Side-chain swaps in a minibinder against an AbrB/MazE/SpoVT family protein

The starting design was a 93-residue minibinder that lay with its first strand paired along a strand of the target, an AbrB/MazE/SpoVT family DNA-binding domain-containing protein from Bacillaceae. All structures and binding effects here were computed rather than measured, and may be mistaken.

Target sequence: MSNNVIIKDILKINLNGQLYIPKAIRNFLPFKEGEMVSVYQKGSDIIIEKSLKENIYNNCVFHFGGITIPAEIRKLQKIDHKSLLAMELSIGGEKLILRK

Starting binder: GIIIRVNVEYPRALARELRERLGASPARLSSRIARQARRALGELGASPETERLMLEILGLLVAAGGVIEEVEAVRDPDGRPYLRLPARTAPPQ

Here is the predicted structure of the unmutated complex.
């Protein structure tokens, strides 16, 4: 599967650490409303993907377009509600990637 | 805003993939966007078949909720051709 369609945006979190995914791109996400997603760090990237049963740490429910970025990750990456987060999603991929 | 990059090298495969993932029929493109798309594809040397398929692909992206503002022809540093689509989310109703 090639990276034939790549979606990019600039997103922010709210005061409660929640990331809102624009409605226009929700149909392209590798996870759906009500599913558990894993949120973890890989270098300076924040990776969001569908949770596997065994990996329950740093999980949240994808709910009404919202994903909570864990406070520990926000502290380590030094992000808050003023930070601009570059989002990248490849259609057919398994991950949503955020970069400060 | 939202930027969508669409590779134009394998339009049949991409159109099929998008139809399967989105489950929708292509939306009509405005005359302005259709003209920009044809011009951009002409700049990239697209065949008539590639042009037809890419217009369908753009219609599928609009049907999925994208609002395409512009269509630009671009080549990446490796020389691969793509369409760059500045876009935005439609306002909530």
């Amino acid at each position: 599967m090639s990276n034939n369609v790549i979606i990019k945006d600039i997103l922010k979190i709210n005061l409660n650490g929640q990331l809102y995914i624009p409605k226009a791109i929700r149909n392209f996400l590798p996870f759906k409303e009500g599913e558990m997603v894993s949120v973890y760090q890989k270098g300076s990237d924040i990776i969001i993907e569908k949770s596997l049963k065994e990996n329950i740490y740093n999980n949240c429910v994808f709910h009404f377009g919202g994903i909570t970025i864990p406070a520990e990750i926000r502290k380590l990456q030094k992000i808050d509600h003023k930070s601009l987060l570059a989002m990248e999603l490849s259609i057919g991929g398994e991950k949503l990637i955020l970069r400060k | 805003g939202i930027i969508i990059r669409v590779n134009v090298e394998y339009p049949r495969a991409l159109a099929r993939e998008l139809r399967e993932r989105l489950g929708a029929s292509p939306a009509r493109l405005s005359s302005r966007i259709a003209r920009q798309a044809r011009r951009a594809l002409g700049e990239l040397g697209a065949s008539p078949e590639t042009e037809r398929l890419m217009l369908e692909i753009l219609g599928l992206l609009v049907a999925a909720g994208g609002v395409i503002e512009e269509v630009e022809a671009v080549r990446d540093p490796d020389g691969r051709p793509y369409l760059r689509l500045p876009a935005r989310t439609a306002p909530p109703q």

Binder residues I3, R5 and N7 made main-chain hydrogen bonds with target K8, I6 and N4, respectively, while binder I2 and V6 rested on target D9 and V5. From the binder's first helix, L14 reached target N4 and V5, L18 met target I91, and L22 leaned on target F28. L61 and A64, in the binder's third helix, touched the same ring. Each round changed the best design so far, the parent.

Round 1 combined I4→L and L22→Q. Binder I4 had grazed target V5, I6 and I7, and L22 had sat against target F28. The variant scored far below the parent and could not be placed on the target with confidence. A polar amide may have suited the aromatic ring poorly, but the reshaped strand residue could equally have been responsible.

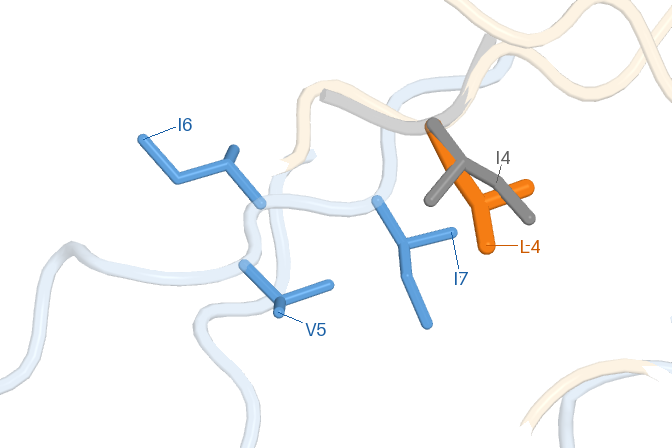
Binder I4→L beside target V5, I6 and I7, with the old side chain gray, the new one orange and target residues blue. The close-ups each come from a single predicted structure, whose polar contacts are dashed; the text follows the consensus of the predictions, so the two can differ.

Round 2 made T89→D in the binder's fourth strand, where threonine had only brushed target P22, K23 and A24. This came out far ahead in the prediction and became the parent. The aspartate packed against P22 and K23 and hydrogen-bonded to the backbone of K23 and A24. Those residues begin a target helix, so the carboxylate probably capped its exposed amide groups, a favorable place for negative charge.

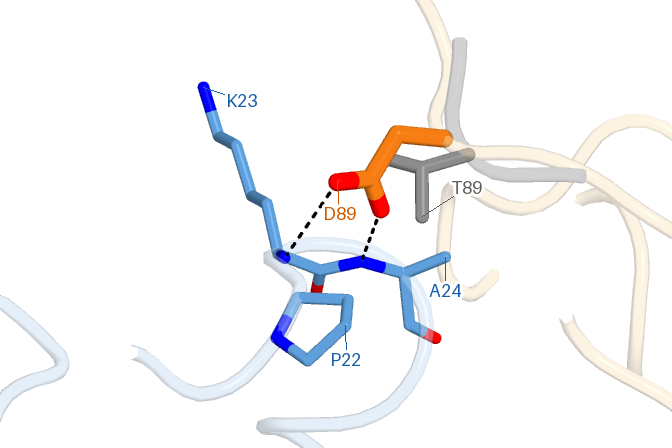
Binder T89→D with target P22, K23 and A24.

Round 3 tried I2→V, shortening a first-strand side chain that now touched target D9 and I25. It underperformed heavily in silico. Valine kept I25 but traded D9 for target P22, and binder D89 stopped packing on target K23. Losing a little bulk seems to have disturbed the fit around the start of the target helix.

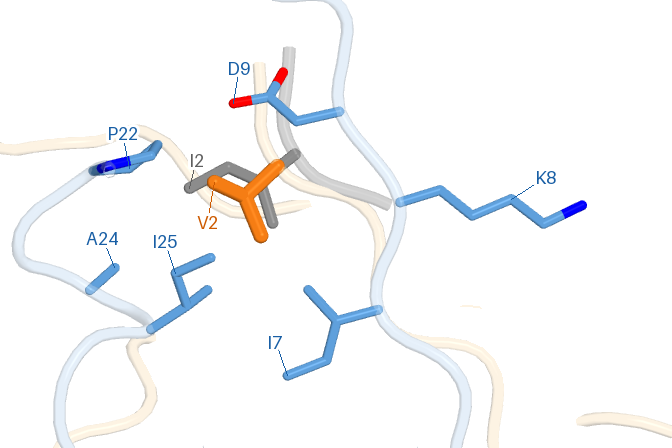
Binder I2→V near target D9, P22 and I25.

In round 4, I3→S came with L22→V. Binder I3 had paired with the backbone of target K8, and L22 had contacted target F28. The result was expected to be a much weaker binder. Serine preserved the pairing, whereas valine made no lasting contact. Lost packing on F28 could explain this, as could serine's lower preference for strands.

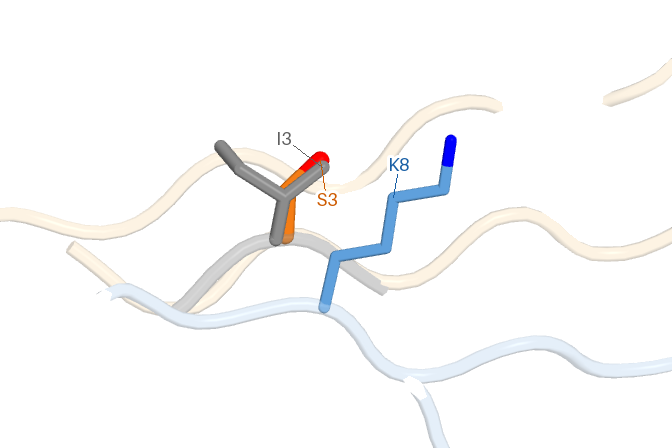
Binder I3→S opposite target K8.

Round 5 introduced Y10→W in a binder loop that skimmed target N4. It scored level with the parent, which was retained. Tryptophan also just skimmed N4, suggesting that the position was too peripheral to use a larger ring.

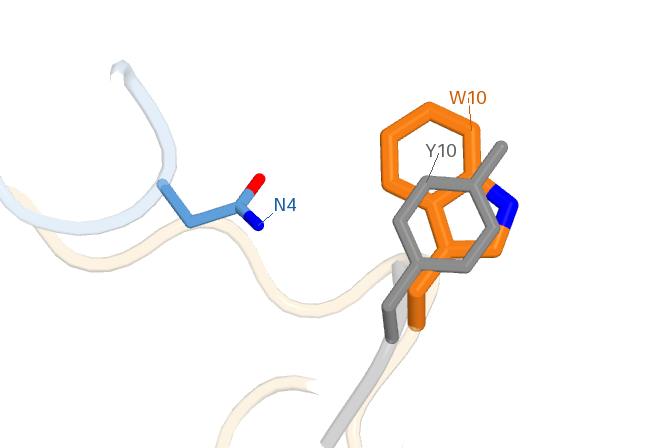
Binder Y10→W near target N4.

Round 6 paired I2→M with R80→E. Binder I2 had rested on target D9 and I25, while R80, in the fourth strand, had no consistent partner on the target. The pair came out far behind in the prediction, with no reliable pose to inspect. Flexible methionine may have braced the strand less well than isoleucine, though the charge reversal could also have mattered.

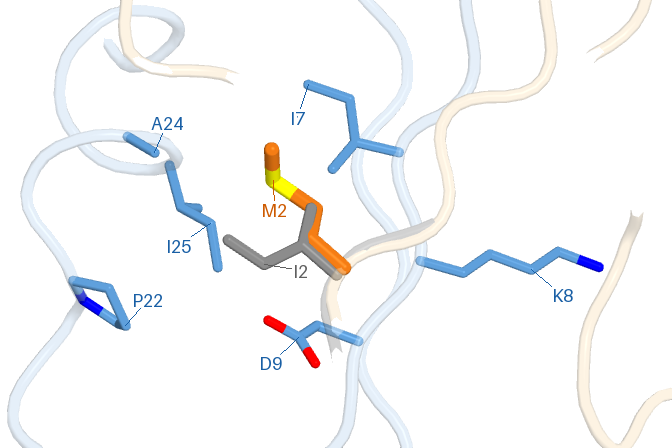
Binder I2→M among target D9, P22 and I25.

Round 7 replaced the same isoleucine, the neighbor of target D9 and I25, with the single swap I2→H. This scored far below the parent. Histidine hydrogen-bonded to D9 and packed against D9 and target P22, but the binder shifted. Its R5 now paired with target K8 and its N7 with target I6, a slip of two residues along the strand. The new hydrogen bond apparently did not make up for losing the original register.

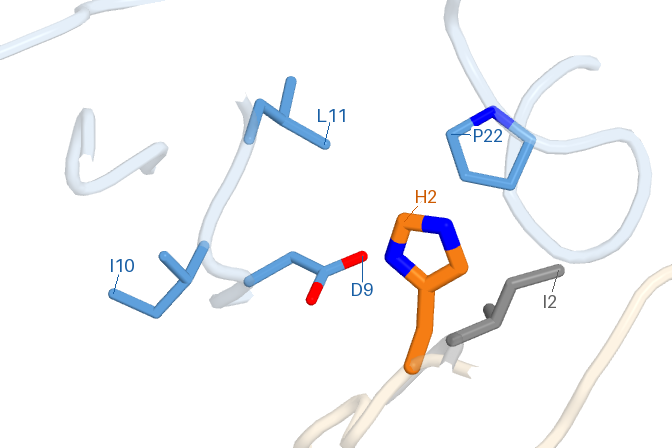
Binder I2→H with target D9, I10, L11 and P22, the old binder superimposed on the new pose.

Round 8 made R5→V. The binder's arginine had paired with the backbone of target I6 while holding its positive charge near target K8. The prediction was essentially unchanged, and the swap was not kept. Valine maintained the pairing and removed the like charge, so that repulsion was probably a minor cost.

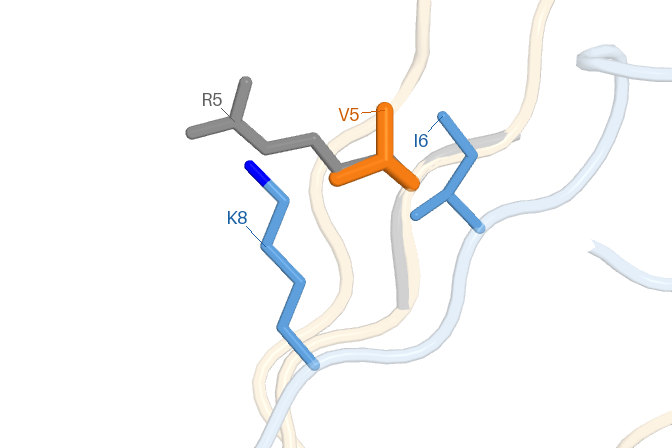
Binder R5→V across from target I6 and K8.

Round 9 brought together V6→Q and L22→M, at binder positions that had packed against target V5 and F28, respectively. The variant underperformed by a wide margin in silico and gave no trustworthy pose. Glutamine may have put a polar group into a hydrophobic contact, but its effect could not be separated from that of methionine.

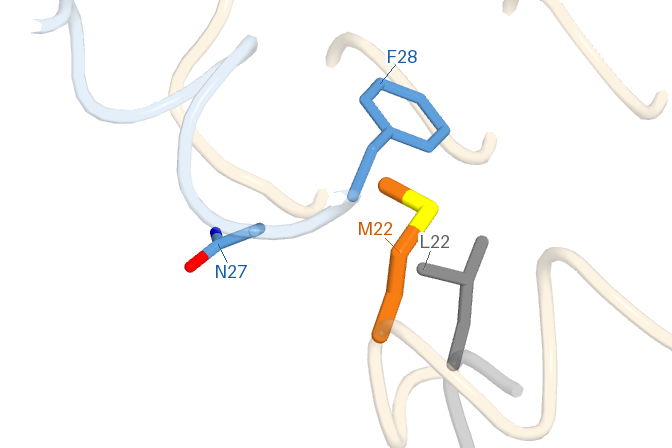
Binder L22→M beside target N27 and F28.

In round 10, R5→F replaced the binder arginine that paired with target I6 and lay close to target K8. It scored about the same, and the parent stayed. The ring lay against K8 and the backbone bond survived, but binder V6 lost its packing on target V5. The gain and loss may have offset each other.

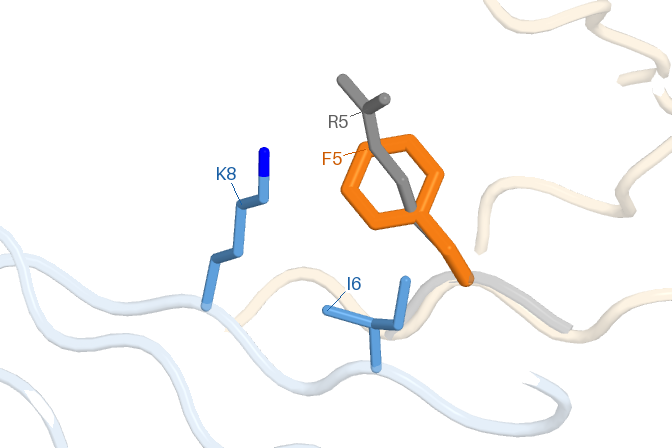
Binder R5→F with target I6 and K8.

Round 11 made I4→A, at a binder strand position that packed against target I7 in this parent. The variant was expected to be a far weaker binder, and no dependable pose emerged. As this was the only swap, the likely reading was that the paired strands needed hydrophobic bulk here as well as their backbone hydrogen bonds.

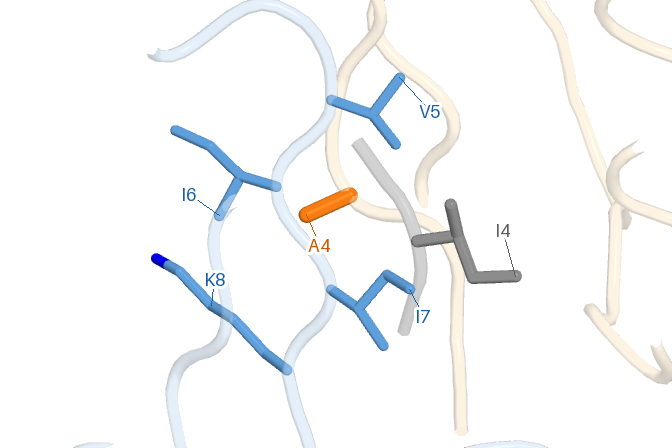
Binder I4→A alongside target V5, I6, I7 and K8.

Round 12 combined I4→W with E17→I. Binder I4 had contacted target I7, and E17, in the first helix, had lightly touched target I91 and G92. The design came out far behind in the prediction, and its placement was uncertain. Tryptophan may have been too large for the space beside the target strand, although the helix swap could have contributed.

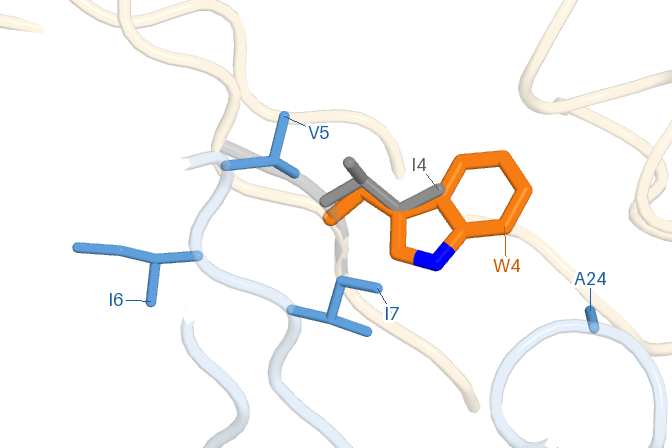
Binder I4→W near target V5, I6, I7 and A24.

Round 13 tried R5→Y and D89→E. Binder R5 had paired with target I6 near K8, and D89 had packed on target P22 and K23 while bonding to the backbone of K23 and A24. The variant roughly tied with the parent in silico and was set aside. Tyrosine added packing on K8, while glutamate touched A24 but no longer hydrogen-bonded to it. Binder V6 also came away from target V5. Either both swaps were neutral or their effects cancelled.

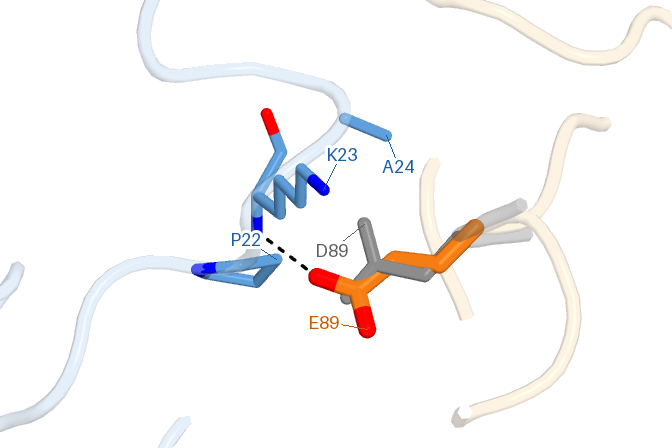
Binder D89→E with target P22, K23 and A24.

Round 14 coupled D89→E with L44→R. Binder D89 had held the start of the target helix, whereas L44, in the binder's second helix, had no persistent target contact. This pair scored below the parent. Glutamate again lost the bond to target A24, though it gained one to target Y20. Binder R21 formed a salt bridge with target E94, and binder V6 left target V5. The new arginine stayed clear of the target, so the contacts did not show which swap was at fault.

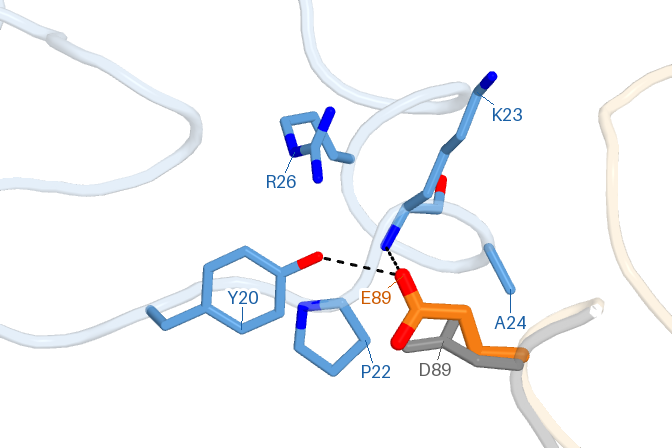
Binder D89→E among target Y20, P22, K23, A24 and R26.

Round 15 made I2→L and V6→I in the binder's first strand, where I2 had touched target D9 and I25, and V6 target V5. The design underperformed severely in silico. The new isoleucine still met V5, but leucine retained D9 without I25. Binder L18 and L22 gained target F28 and N27, respectively, while binder A64 lost its backbone hydrogen bond to N27. Given the earlier swaps at position 2, leucine's different branching was the likelier cause, though it was not tested alone.

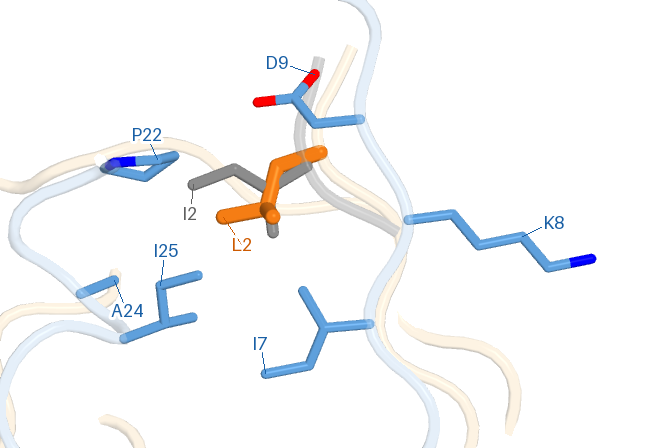
Binder I2→L near target D9, P22 and I25.

In round 16, L61→A trimmed a residue of the binder's third helix that had leaned on target F28. It came out behind in the prediction. Alanine fell short of the target, and although binder L18 picked up F28 and L22 picked up target N27, those contacts apparently did not replace the missing leucine.

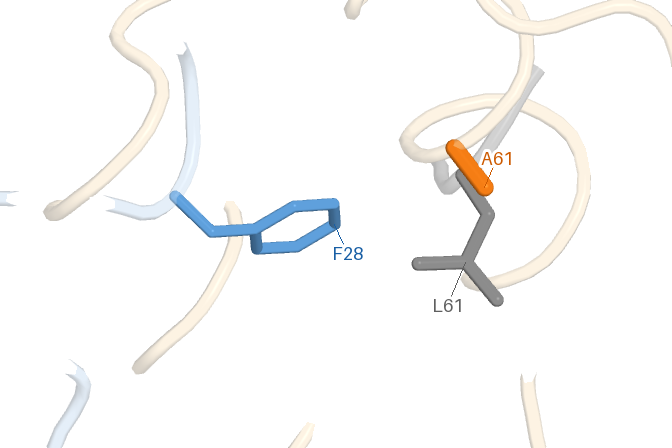
Binder L61→A beside target F28.

Round 17 joined G66→F in the binder's second strand to Y82→W in its fourth. Glycine had scarcely reached target A24, and tyrosine had made no regular target contact. The variant outperformed the parent in silico and took its place. Phenylalanine nestled among target I7, A24, I25 and F28, and tryptophan lay against target N4 and I6. Binder V6, L61 and D89 lost their packing on target V5, F28 and K23, respectively. Filling the hydrophobic patch between the target's strand and helix plausibly outweighed those losses, but either ring could have supplied the gain.

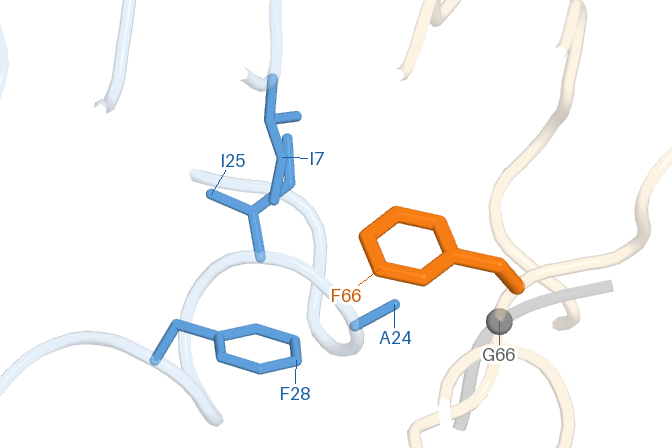
Binder G66→F with target I7, A24, I25 and F28.

Round 18 made L18→V and L22→F in the binder's first helix. In this parent, L18 had grazed target F28 and L22 had packed against it. The design scored on a par with the parent and was not adopted. Phenylalanine contacted target N27 and F28, valine brushed target V5 and F28, and the packing lost in round 17 returned. An aromatic residue thus seemed tolerable at position 22, but the contacts did not explain the lack of a gain.

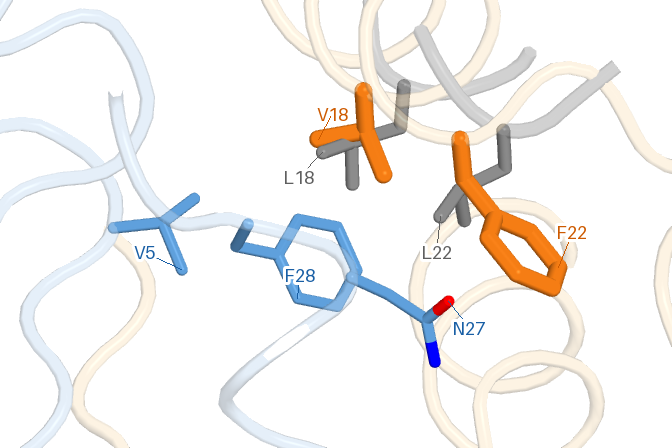
Binder L22→F and L18→V near target V5, N27 and F28.

Round 19 combined R5→Y with L14→I. Binder R5 had paired with the backbone of target I6, and L14 had rested on target N4 and V5. This variant was expected to be a stronger binder, and both swaps were kept. Those contacts persisted, tyrosine added packing on target K8, and binder V6, L18 and L22 gained target V5, F28 and N27, respectively. A ring lying along lysine's aliphatic stem may have helped, but aromatics there had brought no net gain in rounds 10 and 13, so the isoleucine or the newer parent may have mattered too.

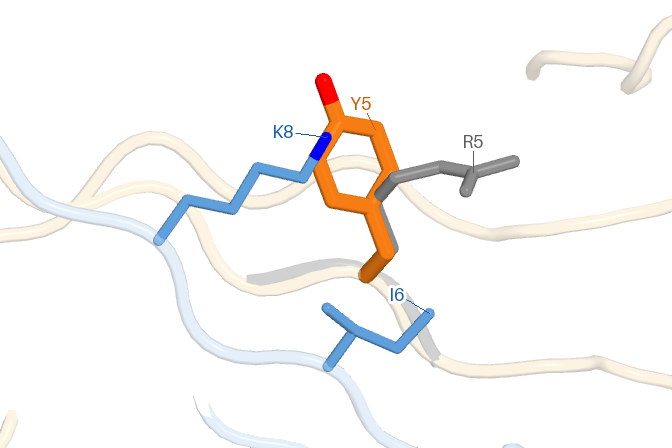
Binder R5→Y opposite target I6 and K8.

The best design overall came from round 19. It carried R5→Y, L14→I, G66→F, Y82→W and T89→D, scored far above the start, and had a confidently predicted interface.

Final binder: GIIIYVNVEYPRAIARELRERLGASPARLSSRIARQARRALGELGASPETERLMLEILGLLVAAGFVIEEVEAVRDPDGRPWLRLPARDAPPQ

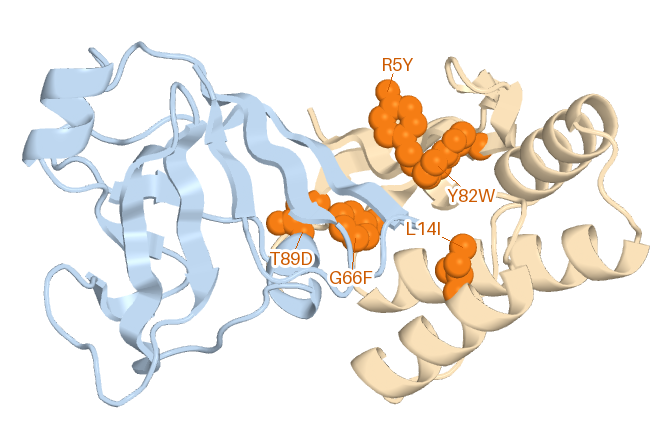
The whole final complex, with the target pale blue, the binder pale orange and side chains that differ from the start as orange spheres.

Against this target, the predictions favored a binder strand held in register, with positions 3, 5 and 7 paired to the backbone of target K8, I6 and N4. They preferred isoleucine at binder position 2, against target D9 and I25, and at position 4, against target I7. Position 5 accepted varied side chains. The clearest single gain came from aspartate at binder position 89, bonded to the backbone of target K23 and A24.

Around that strand, the predictions favored hydrophobic cover, with binder positions 6 and 14 over target V5 and sizeable nonpolar side chains at 22 and 61 near target F28. Binder F66 and W82 helped as a pair, the former between the target's strand and helix and the latter on target N4 and I6, and so did binder Y5 and I14. The changes to avoid were replacing I2, shrinking I4 or L61 and, less certainly because they came in combination, reshaping I4, shortening L22 or putting polar residues at binder positions 6 and 22.